Fitting a nanobody to a helical face of a DUF721 protein

A surface that mixes charged and oily side chains poses a chemical problem: a binder must cover the nonpolar parts without stranding polar groups away from water. The target here, a DUF721 domain-containing protein from Planctomycetaceae, presented such a surface, with acidic residues, leucines and a tyrosine on a mostly helical face. All structures and effects on binding described here were computed, not measured in a laboratory.

Target sequence, possibly one domain of the protein: MDDLSAGRPLRVSSVMRQLVRTRGIAEESAQAHLDQMWKKTAGERVAKVSWVRKLREGVLEIAVRNGGILEELTCYLKHDLLTELQQNYPDQKISSLKFVRVNQG

Starting nanobody: EVQLVESGGGLVQAGGSLRLSCAASGRTSGIRTMGWFRQAPGKERTFVARINWSSGTAYYADSVKGRFTISRDNAKNTVYLQMNSLKPEDTAIYYCAANVKKLDGSLELYWGQGTQVTVSS

In silico complex, binder last:
Amino acid sequence: MDDLSAGRPLRVSSVMRQLVRTRGIAEESAQAHLDQMWKKTAGERVAKVSWVRKLREGVLEIAVRNGGILEELTCYLKHDLLTELQQNYPDQKISSLKFVRVNQG
Amino acid sequence: EVQLVESGGGLVQAGGSLRLSCAASGRTSGIRTMGWFRQAPGKERTFVARINWSSGTAYYADSVKGRFTISRDNAKNTVYLQMNSLKPEDTAIYYCAANVKKLDGSLELYWGQGTQVTVSS
């Protein structure tokens, strides 16, 4: 019974679920990697209220849910953060940072 | 840990000058940027000026360009803000801030307790 599994619906369904799971794991892993990079660089205080939205064409876009932290990031921290990101993660080819405000009550 | 102590605030007439100082102590080897924010009564804290610690490159808010000059003394871990041609709208608590790279590789922003600047007309 068990050695006749080739061509069974459960075997085909199992392969399809494994392929979907593998693609989902890769997407989560890439996102988790970017989030870990950001949080390690920006530190705990900033990381509590921010996260990576995307990295596209060298632009690392960060969502920020705190207006005070957004001003610090935009006016004060941006250059140092970009320098550290480029120095420690050159393979990510980050050329600039973009901060976007998201609503939080 | 980094601790910041501001000095040089006070009362001055419009058109006058003040020089603020901020001395950093503690684990200062990681300082990347130092500078100033200010908070006027009933307003949010806003950026004034910053200086890159290694290069000495300075950046200013538009409202203070040409009147304020930031400088540093790396040996004393001290940043200065020379404020000239002061206006009543410059009245605020001035906070020193330092962006410091910690041993774990993260950046952390440290704040002083603030020094009051009051410009009378």
């Amino acid at each position: 019974m068990d050695d006749l599994s080739a061509g069974r619906p459960l075997r085909v369904s199992s392969v399809m679920r494994q392929l979907v799971r593998t693609r989902g794991i890769a997407e989560e892993s890439a996102q988790a990697h970017l989030d870990q990079m950001w949080k390690k660089t920006a530190g705990e205080r900033v990381a509590k209220v921010s996260w990576v939205r995307k990295l596209r064409e060298g632009v690392l876009e960060i969502a920020v849910r705190n207006g005070g932290i957004l001003e610090e990031l935009t006016c004060y921290l941006k250059h140092d953060l970009l320098t550290e990101l480029q120095q420690n993660y050159p393979d990510q080819k980050i050329s600039s940072l973009k901060f976007v405000r998201v609503n939080q009550g | 840990e980094v601790q910041l102590v501001e000095s040089g605030g006070g009362l001055v007439q419009a058109g006058g000058s003040l020089r603020l100082s901020c001395a950093a102590s503690g684990r200062t080897s990681g300082i990347r940027t130092m500078g100033w924010f200010r908070q006027a009564p009933g307003k949010e804290r806003t950026f004034v000026a910053r200086i890159n610690w290694s290069s000495g490159t300075a950046y200013y808010a538009d409202s203070v360009k040409g009147r304020f000059t930031i400088s540093r003394d790396n040996a004393k871990n001290t940043v200065y803000l020379q404020m000239n041609s002061l206006k009543p709208e410059d009245t605020a608590i001035y906070y020193c801030a330092a962006n410091v790279k910690k041993l774990d590789g993260s950046l952390e922003l440290y704040w002083g307790q603030g020094t009051q600047v009051t410009v009378s007309s």

Residues are numbered sequentially along each chain, not by an antibody scheme. In the starting model, the nanobody's three binding loops (CDR1, CDR2 and CDR3) and its framework all touched the target. Each round made one or more swaps in the baseline, the best design so far, and was judged against it.

Round 1. Lysine in place of Leu107, in CDR3, was predicted to be very harmful. The leucine had packed against the target's Asp80, Leu81 and Glu84 and made a backbone-to-backbone hydrogen bond with its Thr41. The variant could not be placed confidently on the target. Although the nearby acids might seem to invite a positive charge, this position probably needed nonpolar bulk against the target's Leu81.

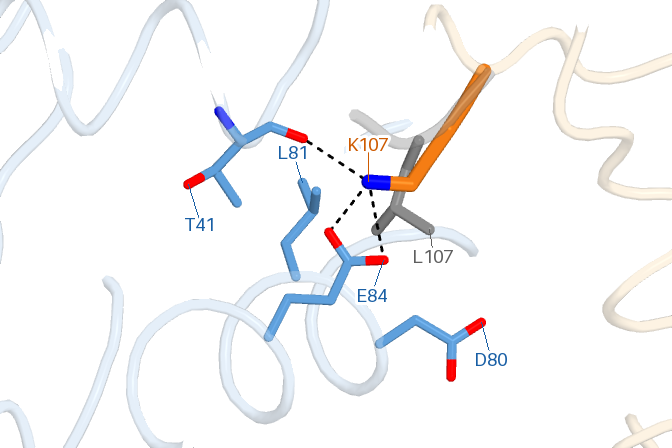
Lysine in place of Leu107 near target Thr41, Asp80, Leu81 and Glu84, with the old side chain gray, the new one orange and target residues blue. In every panel, a dashed line is a polar contact in that particular model; the text counts only contacts that most of the models share.

Round 2. Serine in place of Gly35 in CDR1, together with aspartate in place of Ser106 in CDR3, was predicted to do great harm. The glycine backbone had hydrogen-bonded to the target's Tyr76, while Ser106 had only grazed target Lys40, Thr41 and Gly43. No reliable bound structure emerged. Crowding at position 35 or the new charge at 106 could have been responsible, and the paired swaps could not separate the two.

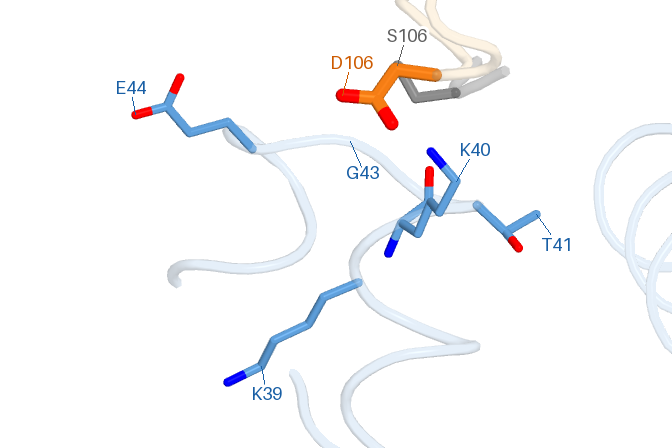
Aspartate in place of Ser106, laid onto the earlier design's pose near target Lys40, Thr41 and Gly43.

Round 3. With valine in place of Arg50, in CDR2, the prediction was of severe harm. The arginine had lain against the target's Tyr76 and hydrogen-bonded to the backbone of its Cys75. The variant's position on the target was uncertain. Valine is short and has no side-chain donor, so it probably could replace neither the reach nor the polar tip.

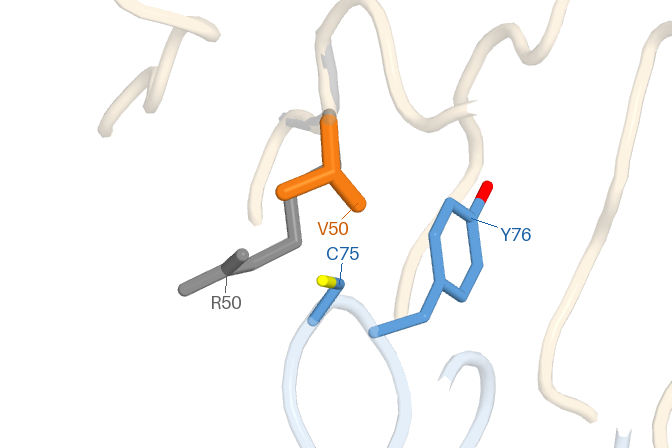
Valine in place of Arg50, laid onto the earlier design's pose beside target Cys75 and Tyr76.

Round 4. Aspartate in place of Gly35, this time a lone swap, was predicted to be highly harmful. The baseline's backbone hydrogen bond to target Tyr76 gave way to a model too uncertain to read. A backbone contact does not make a position free to change: glycine's lack of a side chain may have been what let the tyrosine come so close.

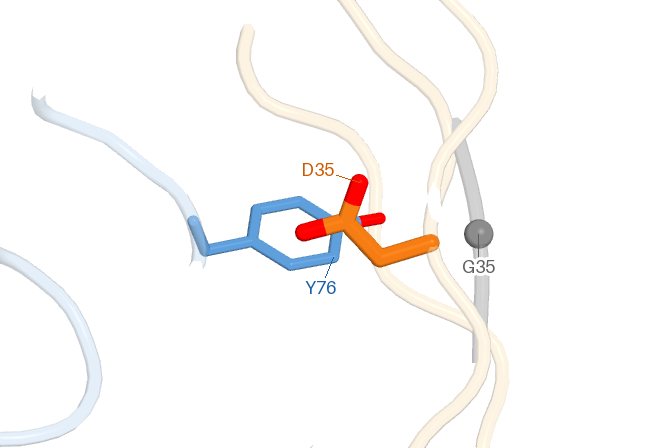
Aspartate in place of Gly35, laid onto the earlier design's pose beside target Tyr76.

Round 5. Glutamate in place of Ser106 was predicted to be harmful. Where the serine had brushed the target's Lys40, Thr41 and Gly43, the glutamate packed against Gly43 but formed no salt bridge. The closer contact did not explain the loss, though an unpaired negative charge near target Glu44 may have been a cost.

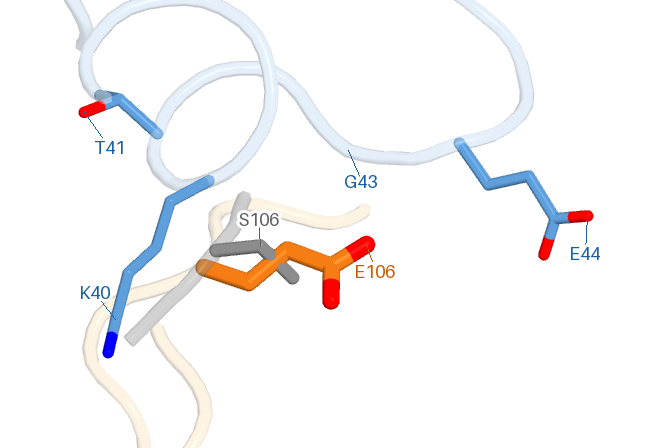
Glutamate in place of Ser106, with target Lys40, Thr41, Gly43 and Glu44.

Round 6. Putting lysine in place of Thr33, in CDR1, brought a prediction of serious harm. The threonine had rested on the target's Tyr76 and hydrogen-bonded to its Asp80, whereas the variant had no dependable binding orientation. Lysine can pair with aspartate, but it was probably too long for a space that suited a short hydroxyl-bearing side chain.

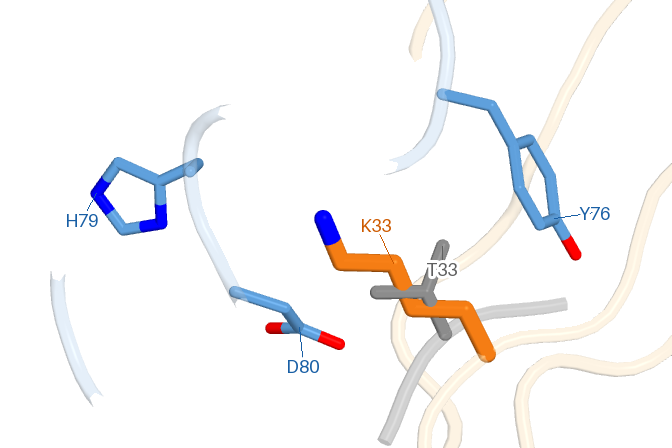
Lysine in place of Thr33, with target Tyr76, His79 and Asp80.

Round 7. Tryptophan in place of Leu107 was predicted to be strongly harmful. No trustworthy complex was modelled, so nothing could be seen to replace the leucine's packing on target Asp80, Leu81 and Glu84. Tryptophan is largely nonpolar, but its fused rings may have exceeded the available room and disturbed the backbone bond to target Thr41.

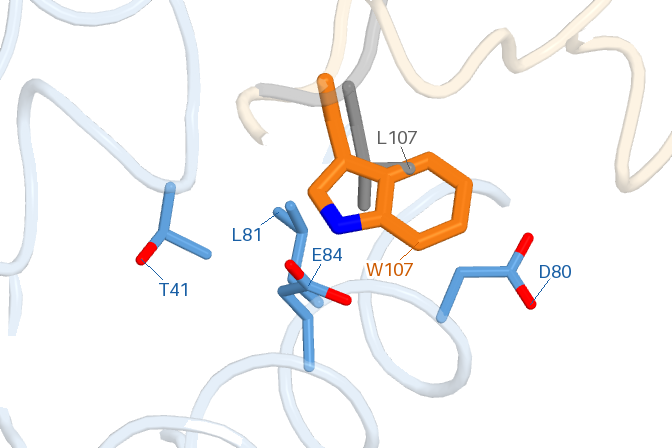
Tryptophan in place of Leu107, with target Thr41, Asp80, Leu81 and Glu84.

Round 8. Methionine in place of Arg50 was also predicted to be very harmful, and the variant found no convincing position on the target. Methionine is long enough to imitate some of arginine's packing on target Tyr76, but cannot donate the hydrogen bond to target Cys75. Together with the valine result, this suggested that arginine's charged, hydrogen-bonding end mattered.

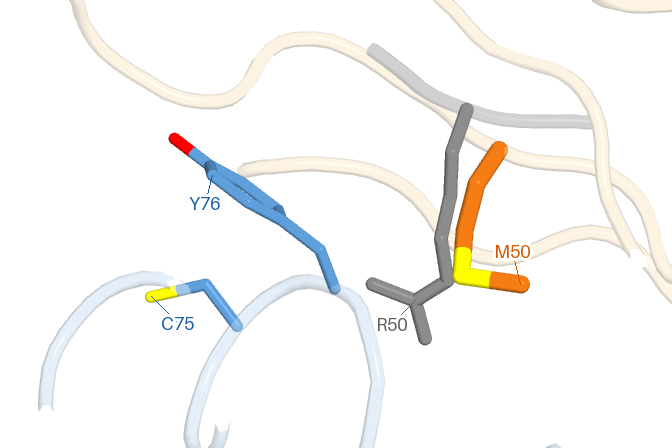
Methionine in place of Arg50, with target Cys75 and Tyr76.

Round 9. Isoleucine in place of Leu109, in CDR3, was predicted to be harmless, though no better. The leucine had packed on the target's Glu72, Tyr76 and Leu77. Isoleucine kept only the tyrosine contact, while the nanobody's Asn99 gained packing on that same ring, perhaps offsetting the loss. The swap was not kept, and the starting design remained the baseline.

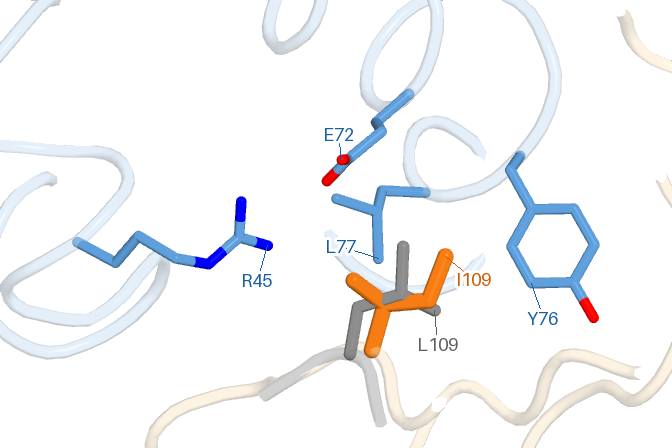
Isoleucine in place of Leu109, with target Glu72, Tyr76 and Leu77.

Round 10. Glutamate in place of Asp104, also in CDR3, left predicted binding about the same. The aspartate's backbone had hydrogen-bonded to the target's Lys40, whereas the glutamate made no lasting contact. That bond therefore seemed to contribute little. This harmless swap was not carried forward either.

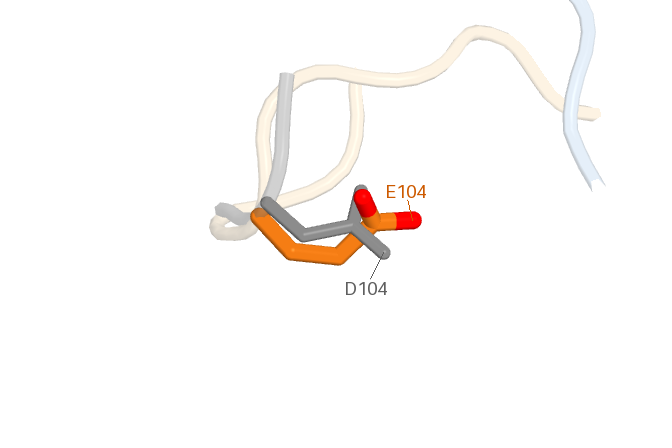
Glutamate in place of Asp104, with no target residue close enough to be drawn.

Round 11. Isoleucine in place of Leu107 was predicted to be helpful. It preserved the backbone bond to target Thr41 and the packing on target Asp80, Leu81 and Glu84. The visible gain lay elsewhere: the nanobody's Asn99 now packed on target Tyr76 and hydrogen-bonded to its backbone. Isoleucine branches closer to the main chain than leucine does, which may have settled CDR3 into a better fit. This variant became the baseline.

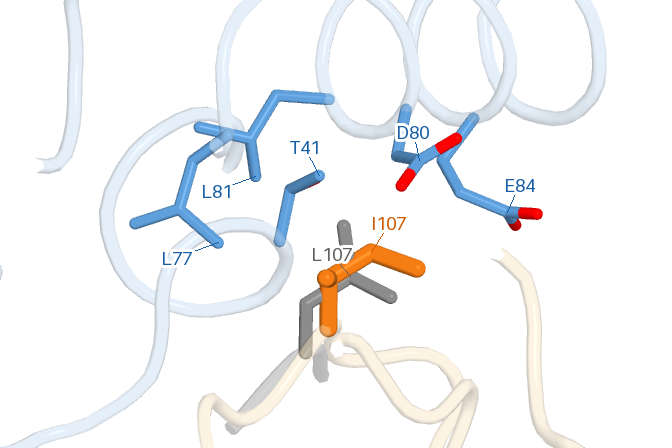
Isoleucine in place of Leu107, with target Thr41, Leu77, Asp80, Leu81 and Glu84.

Round 12. Serine in place of Thr33 and asparagine in place of Tyr59, in CDR2, were together predicted to be helpful. Serine kept threonine's contacts with target Tyr76 and Asp80 and added backbone and side-chain hydrogen bonds to the tyrosine. Asparagine packed on target His79, where Tyr59 had made no consistent contact.

Neighboring nanobody residues adjusted too. Met34 gained a backbone bond to target Tyr76 as Ala97 lost its hold on that residue, Arg50 exchanged its bond to target Cys75 for packing on His79, and Arg32 picked up a salt bridge with target Glu84. Smaller side chains may have allowed a closer seating, but this round could not divide the credit. Both swaps joined Ile107 in the baseline.

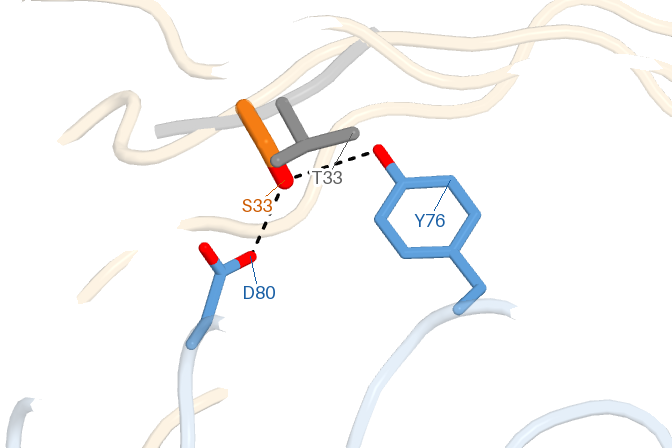
Serine in place of Thr33, with target Tyr76 and Asp80.

Round 13. For phenylalanine in place of Asn99, in CDR3, the predicted harm was large. The asparagine had packed on the target's Tyr76 and Asp80 and hydrogen-bonded to the latter. The variant yielded no credible bound arrangement. A bulky ring without a donor probably crowded this spot while depriving the target's aspartate of a partner.

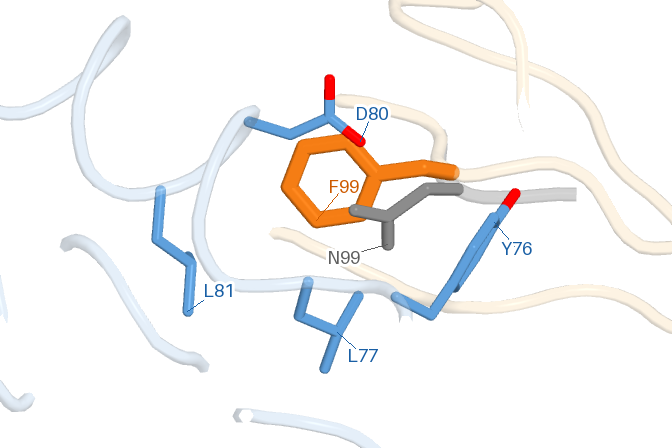
Phenylalanine in place of Asn99, with target Tyr76, Leu77, Asp80 and Leu81.

Round 14. Phenylalanine in place of Ile107 was predicted to be helpful. In the current baseline, isoleucine packed on target Leu81 and Glu84; the ring extended that packing to target Thr41 and Asp80 and kept the backbone bond to Thr41. The nanobody's Asn99 shifted its packing from target Asp80 to Leu77, its Trp111 gained contact with target Glu72, and its Arg32 lost the salt bridge. A single ring apparently filled a space that tryptophan had overfilled. Phe107 entered the baseline alongside Ser33 and Asn59.

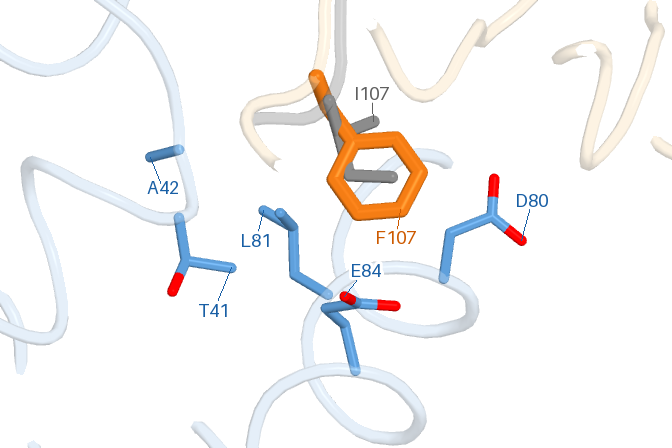
Phenylalanine in place of Ile107, with target Thr41, Ala42, Asp80, Leu81 and Glu84.

Round 15. Lysine in place of Arg32 in CDR1, combined with alanine in place of Asn99, was predicted to be harmful. Both arginine and lysine only skimmed the target's Asp80. Alanine retained asparagine's packing on target Tyr76 but lost the Leu77 contact and the hydrogen bond to Asp80, while the nanobody's Gly35 gained a backbone bond to the tyrosine. The contacts pointed toward position 99, although this pair alone could not establish the cause.

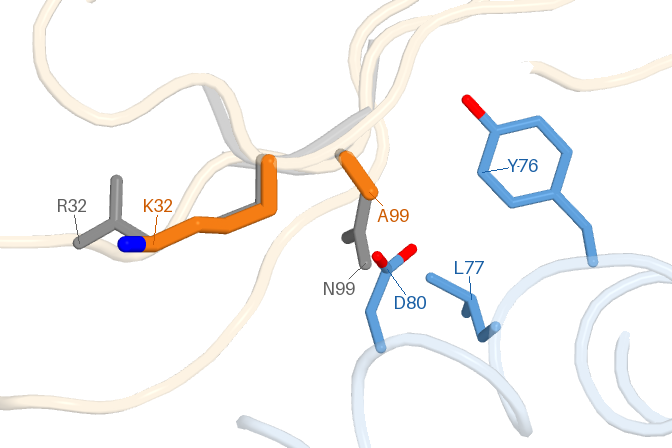
Lysine in place of Arg32 and alanine in place of Asn99, with target Tyr76, Leu77 and Asp80.

Round 16. Tyrosine in place of Asn59, restoring the starting residue, was predicted to be very harmful. Packing on target His79 dwindled to a faint touch, and the nanobody's Ser33 lost its hydrogen bonds and packing with target Tyr76. Earlier bonds returned, from nanobody Gly35 and Ala97 to that tyrosine and from Arg50 to target Cys75, without making up the loss. This reversal isolated the value of Asn59 in this baseline, where it seemed to support the seating that Ser33 relied on.

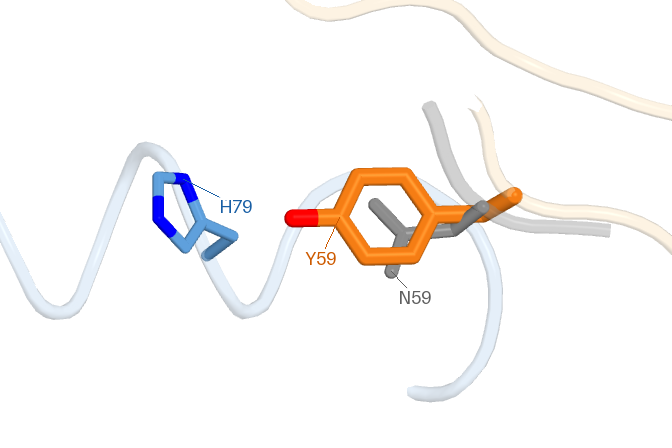
Tyrosine in place of Asn59, beside target His79.

Round 17. Alanine in place of Asn99, on its own, was predicted to be harmful. Asparagine's packing on target Tyr76 and Leu77 and its hydrogen bond to Asp80 shrank to marginal contacts, although nanobody Gly35 again bonded to the tyrosine. The alanine swap was thus enough to account for the setback in round 15, probably because a methyl group could neither fill the space nor partner the acid.

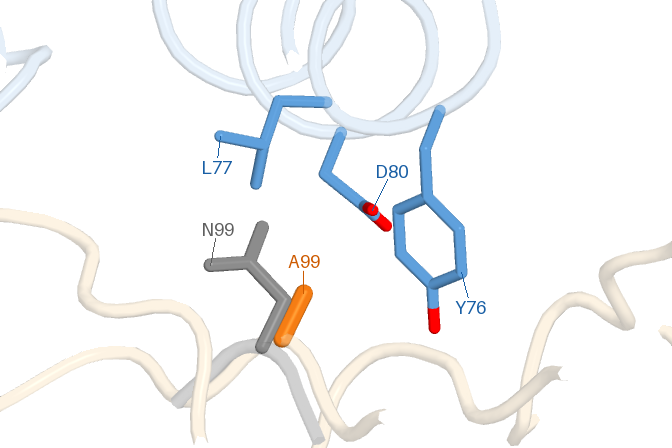
Alanine in place of Asn99, with target Tyr76, Leu77 and Asp80.

The best design overall came from round 14, with serine in place of Thr33, asparagine in place of Tyr59 and phenylalanine in place of Leu107. It was predicted to bind far better than the start, with a confidently modelled interface.

Final nanobody: EVQLVESGGGLVQAGGSLRLSCAASGRTSGIRSMGWFRQAPGKERTFVARINWSSGTANYADSVKGRFTISRDNAKNTVYLQMNSLKPEDTAIYYCAANVKKLDGSFELYWGQGTQVTVSS

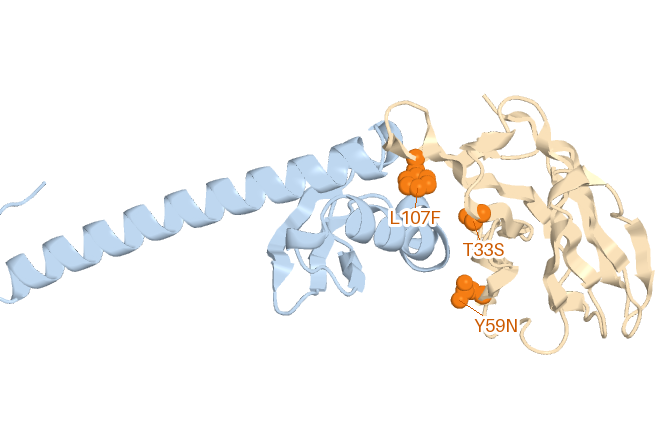
The whole final complex, with the target pale blue, the nanobody pale orange and the side chains that differ from the start as orange spheres.

The predictions favored a binder that enclosed the target's Tyr76 and supplied polar partners for its Asp80. Nanobody Phe37, Phe47 and Leu109 packed around the tyrosine, and the backbone of Met34 bonded to it. Position 33 suited a small hydroxyl side chain, although serine was never tested alone. Position 99 favored asparagine's compact amide, and position 50 favored arginine, which ended up lying on target Tyr76 and His79 and forming a salt bridge with Asp80. Asparagine at 59 suited target His79. Position 107 wanted a nonpolar side chain, best of all phenylalanine, against target Leu81, with its backbone bonded to Thr41. Nanobody Lys101 paired with target Glu84 and Trp111 packed on Glu72, but neither was varied.

Conservative swaps at nanobody positions 104 and 109 were tolerated without gain. The predictions argued against replacing Gly35, adding an acid at 106, putting nonpolar residues at 50 or 99, returning to tyrosine at 59, or forcing tryptophan into 107. They also disfavored lysine at 33 and 107: even beside the target's acids, fit appeared to matter more than opposite charge.